# Tuning an antibody Fv against a phasin family protein

The starting design is an antibody Fv modelled against a phasin family protein from *Hufsiella arboris*. All structures and outcomes here are computed, not measured.

Target: MAILNVSDLLNTMLGAAKESAAEKWPVMKDLATLSFKNISQNLVQIELMKLKGTITEEQSKLLIEMQKNAFKMMLLAQETVGLLIVEHTLNAALDAVRAVVNTAVGWTII

Starting design: VH: QVQLVQSGAEVKKPGASVKVSCKASGYNLRYGIFNWVRQAPGQGLEWMGNIQLGGDYINYNEKFKNRVTMTRDTSTSTVYMELSSLRSEDTAVYYCARGLLASRGYWGQGTLVTVSS VL: DIVMTQSPDSLAVSLGERATINCKSSQSLLYEEVDADYLTWYQQKPGQPPKLLIYWADIRASGVPDRFSGSGSGTDFTLTISSLQAEDVAVYYCQNYYDSTATFGGGTKVEIK

Co-folded model of the target and the binder:
Amino acid sequence: MAILNVSDLLNTMLGAAKESAAEKWPVMKDLATLSFKNISQNLVQIELMKLKGTITEEQSKLLIEMQKNAFKMMLLAQETVGLLIVEHTLNAALDAVRAVVNTAVGWTII
Amino acid sequence: QVQLVQSGAEVKKPGASVKVSCKASGYNLRYGIFNWVRQAPGQGLEWMGNIQLGGDYINYNEKFKNRVTMTRDTSTSTVYMELSSLRSEDTAVYYCARGLLASRGYWGQGTLVTVSS
Amino acid sequence: DIVMTQSPDSLAVSLGERATINCKSSQSLLYEEVDADYLTWYQQKPGQPPKLLIYWADIRASGVPDRFSGSGSGTDFTLTISSLQAEDVAVYYCQNYYDSTATFGGGTKVEIK
């Protein structure tokens, strides 16, 4: 059984994001860190709400899509990087935690 | 699932160093965070620190930070814990564990380090 | 570092009776954004690594019998075994996992009286 921890998720995603963004990471780091913290908190919230029976799989997927869109909007608003790098960075971060998250929650939410 | 296999038991003299390895297999290993925990005979569990396999995150328990060094080799999915200036009270079983998971499949089998004069 | 203090150090309880173990942290373990406490309870038998019993202070791990329950919030936490069984003889540890740290309490040895 996997237990989700906000800091563990955040640091795992940051490792993957830094590698993916490469030389662009310094200009993305602050806002990406803020966004990944929010995503990590939402993933833990989804686990807790599922355990309490207060969220559905469809609601969880919608919340995650909203967070992914917020990440893209926040990073593009800086006007320092393009959509392709922003999407690759987000996808690398989510890939790094995908199996742990989906196993812990018991749904395929990312 | 994750499996963690540790190096074998070691006998050391006071003042020496020991380096324990932990080889991981399974999914989501590349950026995973691995903990080192020790347990002296008849004593409780003591967290020593953690290290990220494929990233920059390392966090040491303040008690050990001047004597412990954690390293990794991403090509072999292996993390290491080296404890220097060994004392008799460092005699313990040293465990690695993936994240904060406590299932037996997420803890290594343990490595006994005996420090004796 | 967050210091975890358990009490008592050992506890002798008759079969079928209630065992109560307390854990206190030096800082609040409540993560307000998710309204839950970063506190786990483990059971350890000789020669074995620890086994997870409770996480988020009060959620039983899969396969853990109903007689185990966790309670508390903030800095004060309790593990209760409602009706002690022979197989529950073990050492019990609380652990915080706030901010990716993993400090443990000193442990409570539970024995049959």

Binder residues carry HC (heavy chain) or LC (light chain), and unprefixed residues are the target's. Numbering is sequential along each chain.

The HC lies along a target helix, with HC Y31 against T12, G15, A16 and E19, while HC R30 and HC D56 form salt bridges to E19 and K18. HC Y27 and HC N28 reach A99. Both chains hold the target's N-terminal loop at I3 and N5, and the LC covers the helical face from Q41 to L51.

Each design is built on the running best, and only improvements carry forward.

## 1. HC I33L/G99A

HC I33L/G99A vs. the running best: predicted to be far weaker. Originally HC I33 grazes D8, N11 and T12, and HC G99 grazes D8. The variant cannot be placed reliably, so contacts do not explain the loss.

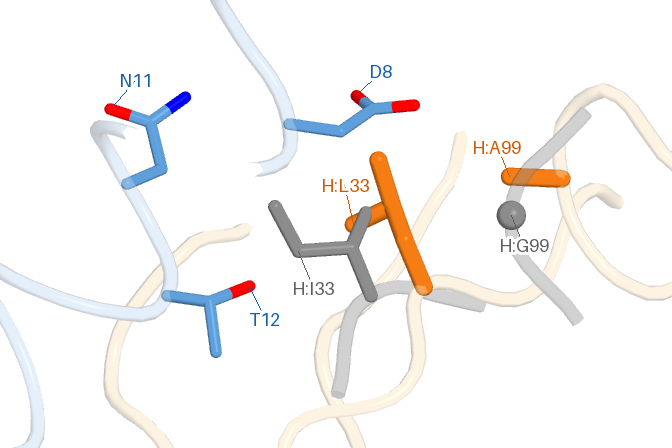
HC I33L/G99A beside D8, N11 and T12, with old side chains gray, new ones orange and target residues blue. Throughout, dashed lines are the polar contacts of just the one model drawn; the text counts only contacts that most of the models share.

## 2. HC Y31F

The HC Y31F form is predicted to perform better than the running best and is carried forward. The ring still lies against T12, G15, A16 and E19, but gives up its hydrogen bond to E19. The small, largely nonpolar patch around G15 and A16 probably suits a ring without a hydroxyl.

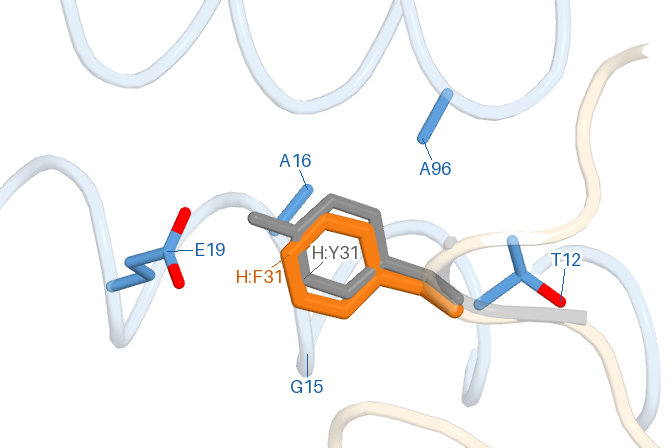
HC Y31F among T12, G15, A16 and E19.

## 3. HC G99E/S103A

Were the binder to take on HC G99E/S103A, the expected result would be weaker binding. HC A103 loses the serine's hydrogen bond to the M1 backbone, and HC E99 finds no lasting partner. HC N28 also releases D95 and A99. Either mutation could be responsible.

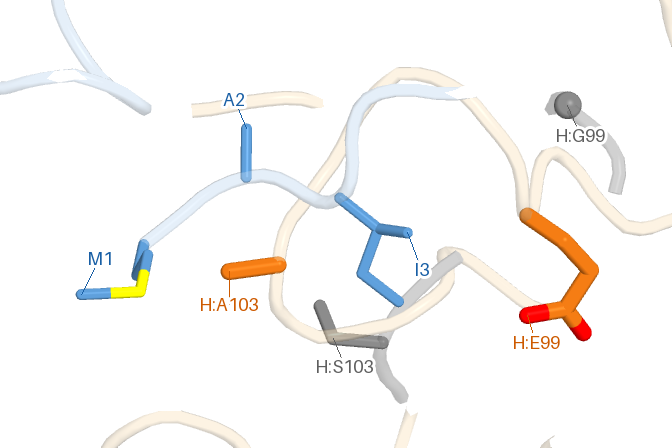
HC G99E/S103A with M1, A2 and I3, the old binder overlaid on the new pose.

## 4. HC Y57I/HC L101F/LC E33D

In the HC Y57I/HC L101F/LC E33D variant, predicted recognition is far poorer than in the running best. The original residues meet N11, I3 and Q45, respectively. With separate patches altered together and no dependable pose, the cause stays unresolved.

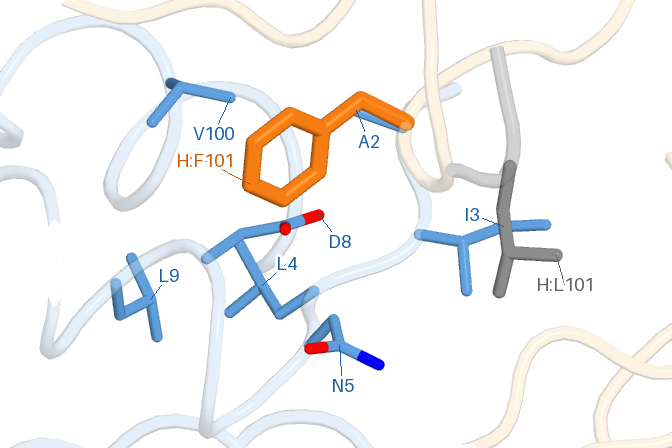
HC L101F near A2, I3, L4 and N5.

## 5. HC G32A/LC Y38F

As modelled, HC G32A/LC Y38F binds more strongly than the running best, and both mutations are kept. HC A32 only brushes T12, as the glycine does. LC Y38 has just marginal contact by this stage, whereas LC F38 settles against V6 and V44. A better match to these valines may help, although neither mutation is tested alone. Elsewhere, HC Y27 gains V100 while some LC packing on L48 and L51 disappears.

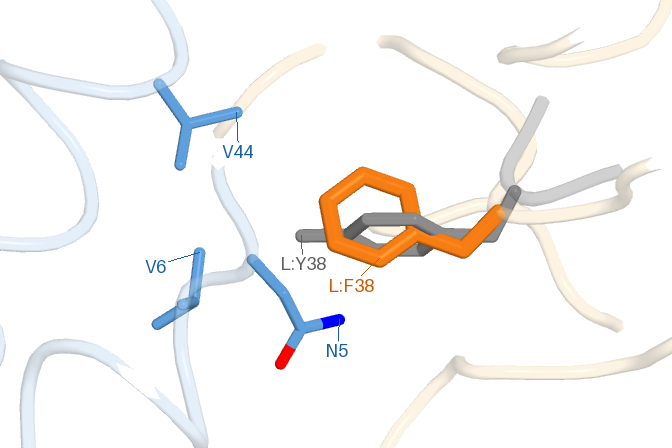
LC Y38F beside N5, V6 and V44.

## 6. HC F31Y/A32S

HC F31Y/A32S is expected to bind less tightly than the running best. The hydrogen bond to E19 returns, but HC S32 has no stable contact, HC Y27 leaves A99 and V100, and HC N28 loses its bond to D95. This agrees with the preference for phenylalanine in design 2, though the serine may contribute.

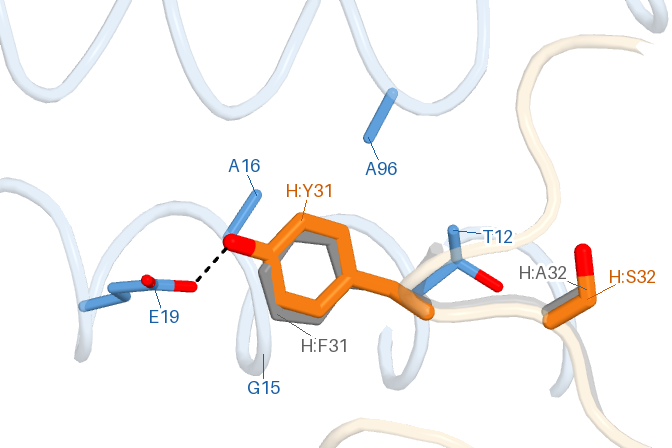
HC F31Y/A32S near T12, G15, A16 and E19.

## 7. HC Y27F/LC V34S/LC Y97W

HC Y27F/LC V34S/LC Y97W vs. the running best: computed to be much weaker. Beforehand, HC Y27 rests on A99 and V100, LC V34 on Q41, V44 and Q45, and LC Y97 on N5. Serine offers less nonpolar surface and tryptophan needs more room, but no trustworthy pose supports either explanation.

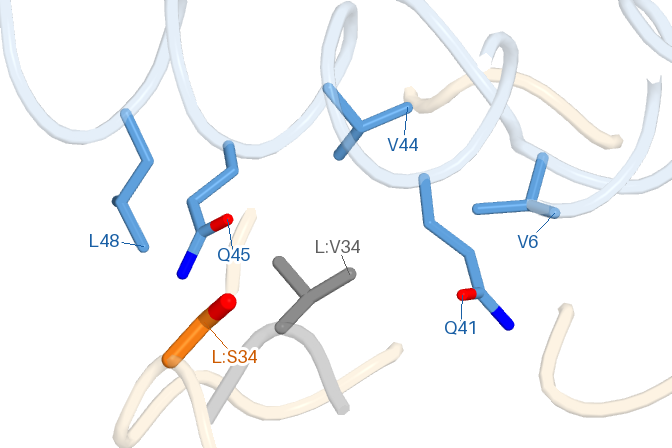
LC V34S near Q41, V44 and Q45, the variant overlaid on the earlier pose.

## 8. LC S100T

The LC S100T form is predicted to perform on a par with the running best and is not kept. Both side chains only skim S7, so the added methyl apparently has little to do. HC Y57 loses its hydrogen bond to N11 without evident cost.

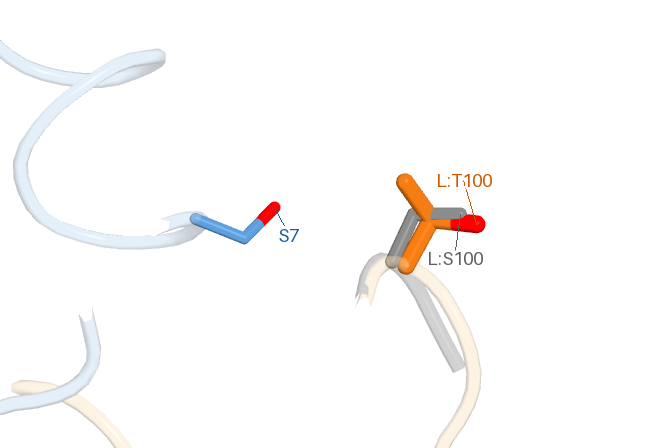
LC S100T beside S7.

## 9. LC A61T

Adopting LC A61T would leave predicted binding essentially unchanged. Threonine reaches M1, where alanine makes no lasting contact. A chain terminus is often mobile, which may make this packing worth little.

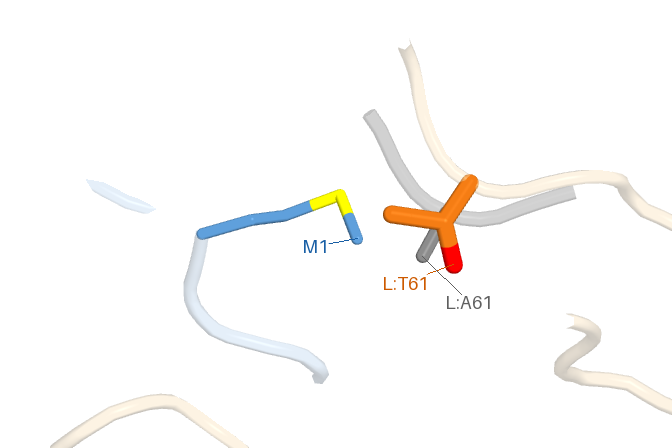
LC A61T beside M1.

## 10. HC D56Y/HC R98W/LC D35Y

With HC D56Y/HC R98W/LC D35Y, modelled recognition is poorer than in the running best. HC Y56 trades the K18 salt bridge for packing, and LC Y35 stays peripheral to L48. HC W98 presses against V100, while HC Y27 loses that residue and HC N28 loses A96 and V97. The missing charge pair and crowding near V100 are both plausible causes.

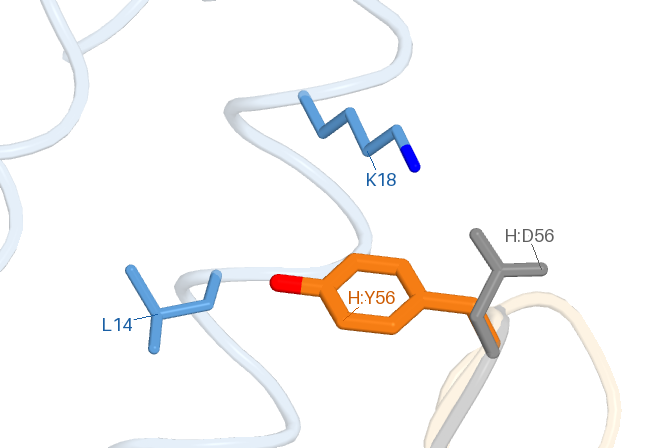
HC D56Y near L14 and K18.

## 11. HC F31S/S103F

In the prediction, HC F31S/S103F binds far less strongly than the running best. It removes the ring covering T12, G15, A16 and E19, and adds bulk near M1. The lost ring is a reasonable suspect, but the mutations come together and no reliable arrangement emerges.

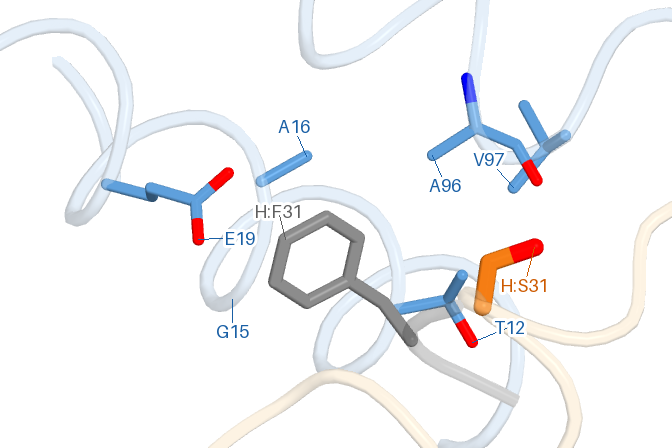
HC F31S near T12, G15, A16 and E19, the variant overlaid on the earlier pose.

## 12. LC Y97R

LC Y97R is expected to bind about as well as the running best, so the tyrosine stays. The backbone hydrogen bond to N5 persists, while packing on N5 gives way to a salt bridge with D8. The exchange appears roughly even.

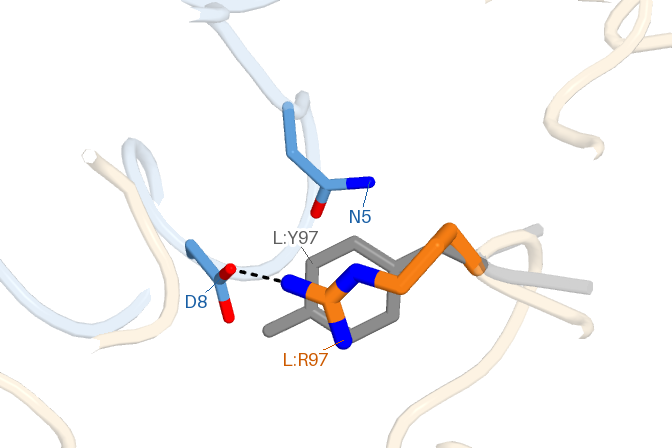
LC Y97R beside N5 and D8.

## 13. HC Y57F/LC Y31D/LC F38E

HC Y57F/LC Y31D/LC F38E vs. the running best: predicted to be stronger, and all three carry forward. HC F57 stays against N11 without a hydrogen bond. LC D31 still hydrogen-bonds to Q41 but gives up the ring's packing, and LC E38 exchanges V6 and V44 for a hydrogen bond to N5.

LC W56 now meets V6 and bonds to the L4 backbone, leaving E47 and L51. Removing the LC rings may let it settle closer to the N-terminal loop, though no single mutation can be credited.

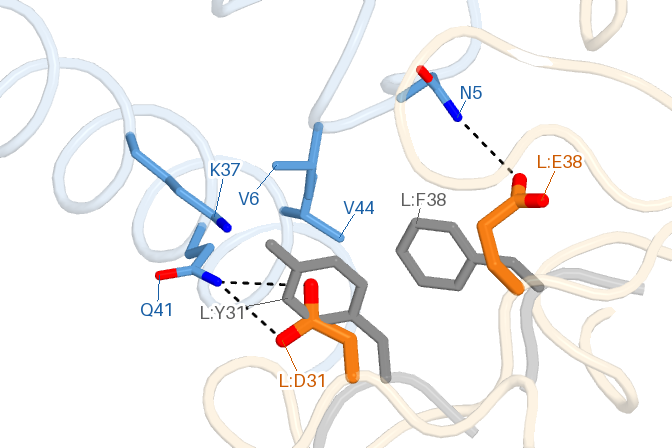
LC Y31D/F38E near N5, V6, Q41 and V44.

## 14. HC Y106L

The HC Y106L form is computed to perform on a par with the running best and is not adopted. Leucine loses the tyrosine's packing on M1 and A2, while HC L100 gains L4 and V100. Either the terminal contacts matter little or the new ones compensate.

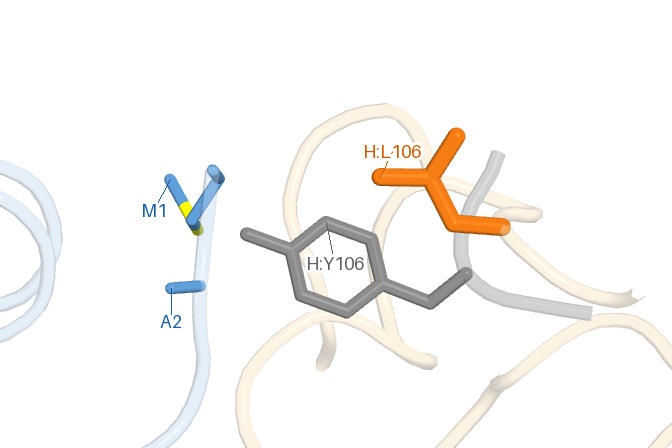
HC Y106L with M1 and A2.

## 15. HC Q52H/Y106W

Taking on HC Q52H/Y106W would bring a large predicted loss of binding. HC H52 touches N11 but lacks glutamine's hydrogen bond to its backbone, and HC W106 keeps A2 but not M1. Since leucine is tolerated at HC 106, the lost bond is suspect, although tryptophan's bulk could also matter.

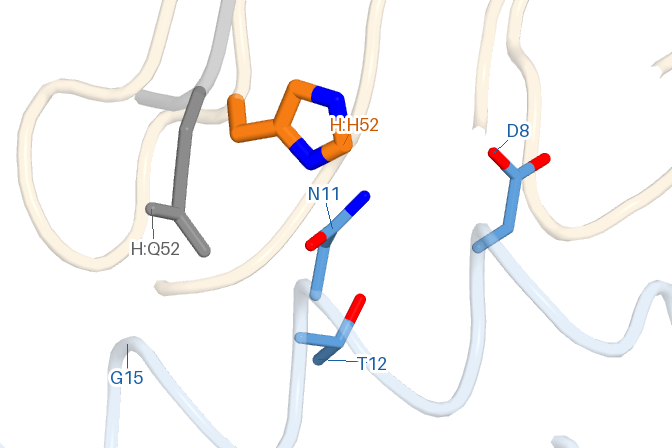
HC Q52H near D8, N11, T12 and G15.

## 16. LC Y97R

With LC Y97R on the updated running best, predicted recognition is again about equal, and the tyrosine remains. Here LC Y97 already lies against D8 and hydrogen-bonds to it, so arginine's salt bridge probably just replaces an existing interaction. The backbone bond to N5 survives.

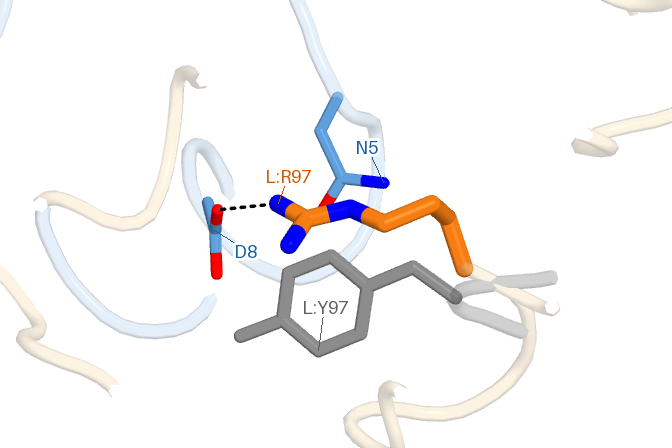
LC Y97R with N5 and D8.

## 17. HC F31D

As modelled, HC F31D binds far less strongly than the running best. Aspartate abandons T12, G15, A16 and E19 for A96, HC Y27 loses A99 and V100, and HC N28 loses its bond to D95. A short acid probably cannot cover this patch and may be repelled by E19.

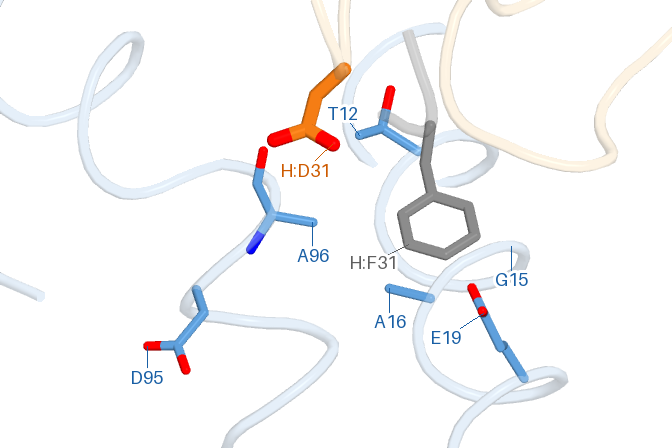
HC F31D with T12, G15, A16, E19 and A96.

## 18. HC D56F/G99V/L101T

HC D56F/G99V/L101T is expected to bind much less tightly than the running best. HC F56 lies on G15 and A16 instead of pairing with K18, HC V99 has no consistent partner, and HC T101 only grazes A2 and I3, where leucine sits firmly on I3. Contacts with D95, A99 and V100 also drop away, suggesting a wider HC shift.

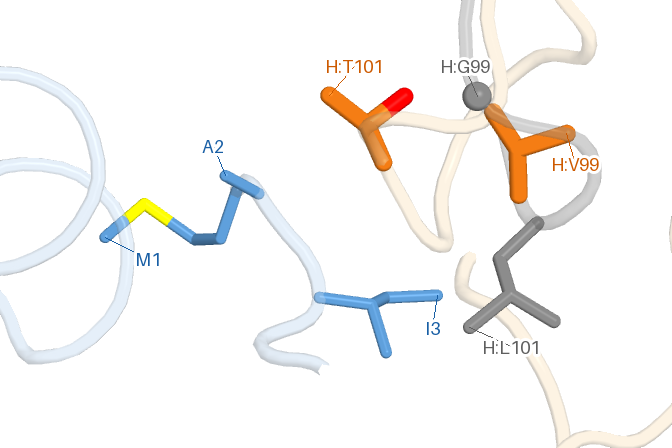
HC G99V/L101T with M1, A2 and I3, the old binder overlaid on the new pose.

## The best design

Design 13 is the overall best, carrying HC Y31F/G32A/Y57F and LC Y31D/Y38E relative to the start. It is predicted to bind far better than the starting design, with a confidently modelled interface.

Final design: VH: QVQLVQSGAEVKKPGASVKVSCKASGYNLRFAIFNWVRQAPGQGLEWMGNIQLGGDFINYNEKFKNRVTMTRDTSTSTVYMELSSLRSEDTAVYYCARGLLASRGYWGQGTLVTVSS VL: DIVMTQSPDSLAVSLGERATINCKSSQSLLDEEVDADELTWYQQKPGQPPKLLIYWADIRASGVPDRFSGSGSGTDFTLTISSLQAEDVAVYYCQNYYDSTATFGGGTKVEIK

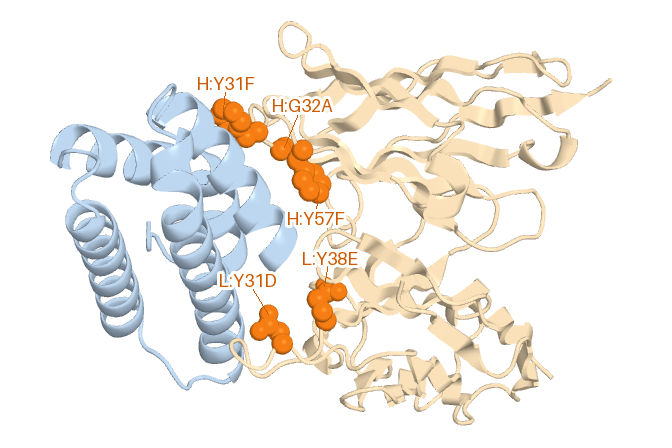
The final complex, with the target pale blue, the binder pale orange and side chains that differ from the start as orange spheres.

## What this target wants

The predictions most clearly favor a nonpolar ring at HC 31, over T12, G15, A16 and E19: phenylalanine beats tyrosine, and aspartate is strongly disfavored. Around it, the best design keeps the charges of HC R30 and HC D56 opposite E19 and K18, the amides of HC Q52 and HC N28 on target backbone, and the HC Y27 ring on A99 and V100.

Elsewhere, the favored interface puts hydrophobic side chains on I3 (HC L101, LC L52, LC Y55) and V44 (LC V34, LC W56). LC D31 and LC E38 supply hydrogen bonds to Q41 and N5, a pairing supported only together with HC F57. LC 97 accepts tyrosine or arginine near N5 and D8, while adding or removing packing at M1 makes little predicted difference.

The predictions also lean against enlarging HC G99, putting an aromatic at HC 56, or replacing HC Q52 or HC L101. These cautions are less certain, because each comes only from combined mutations.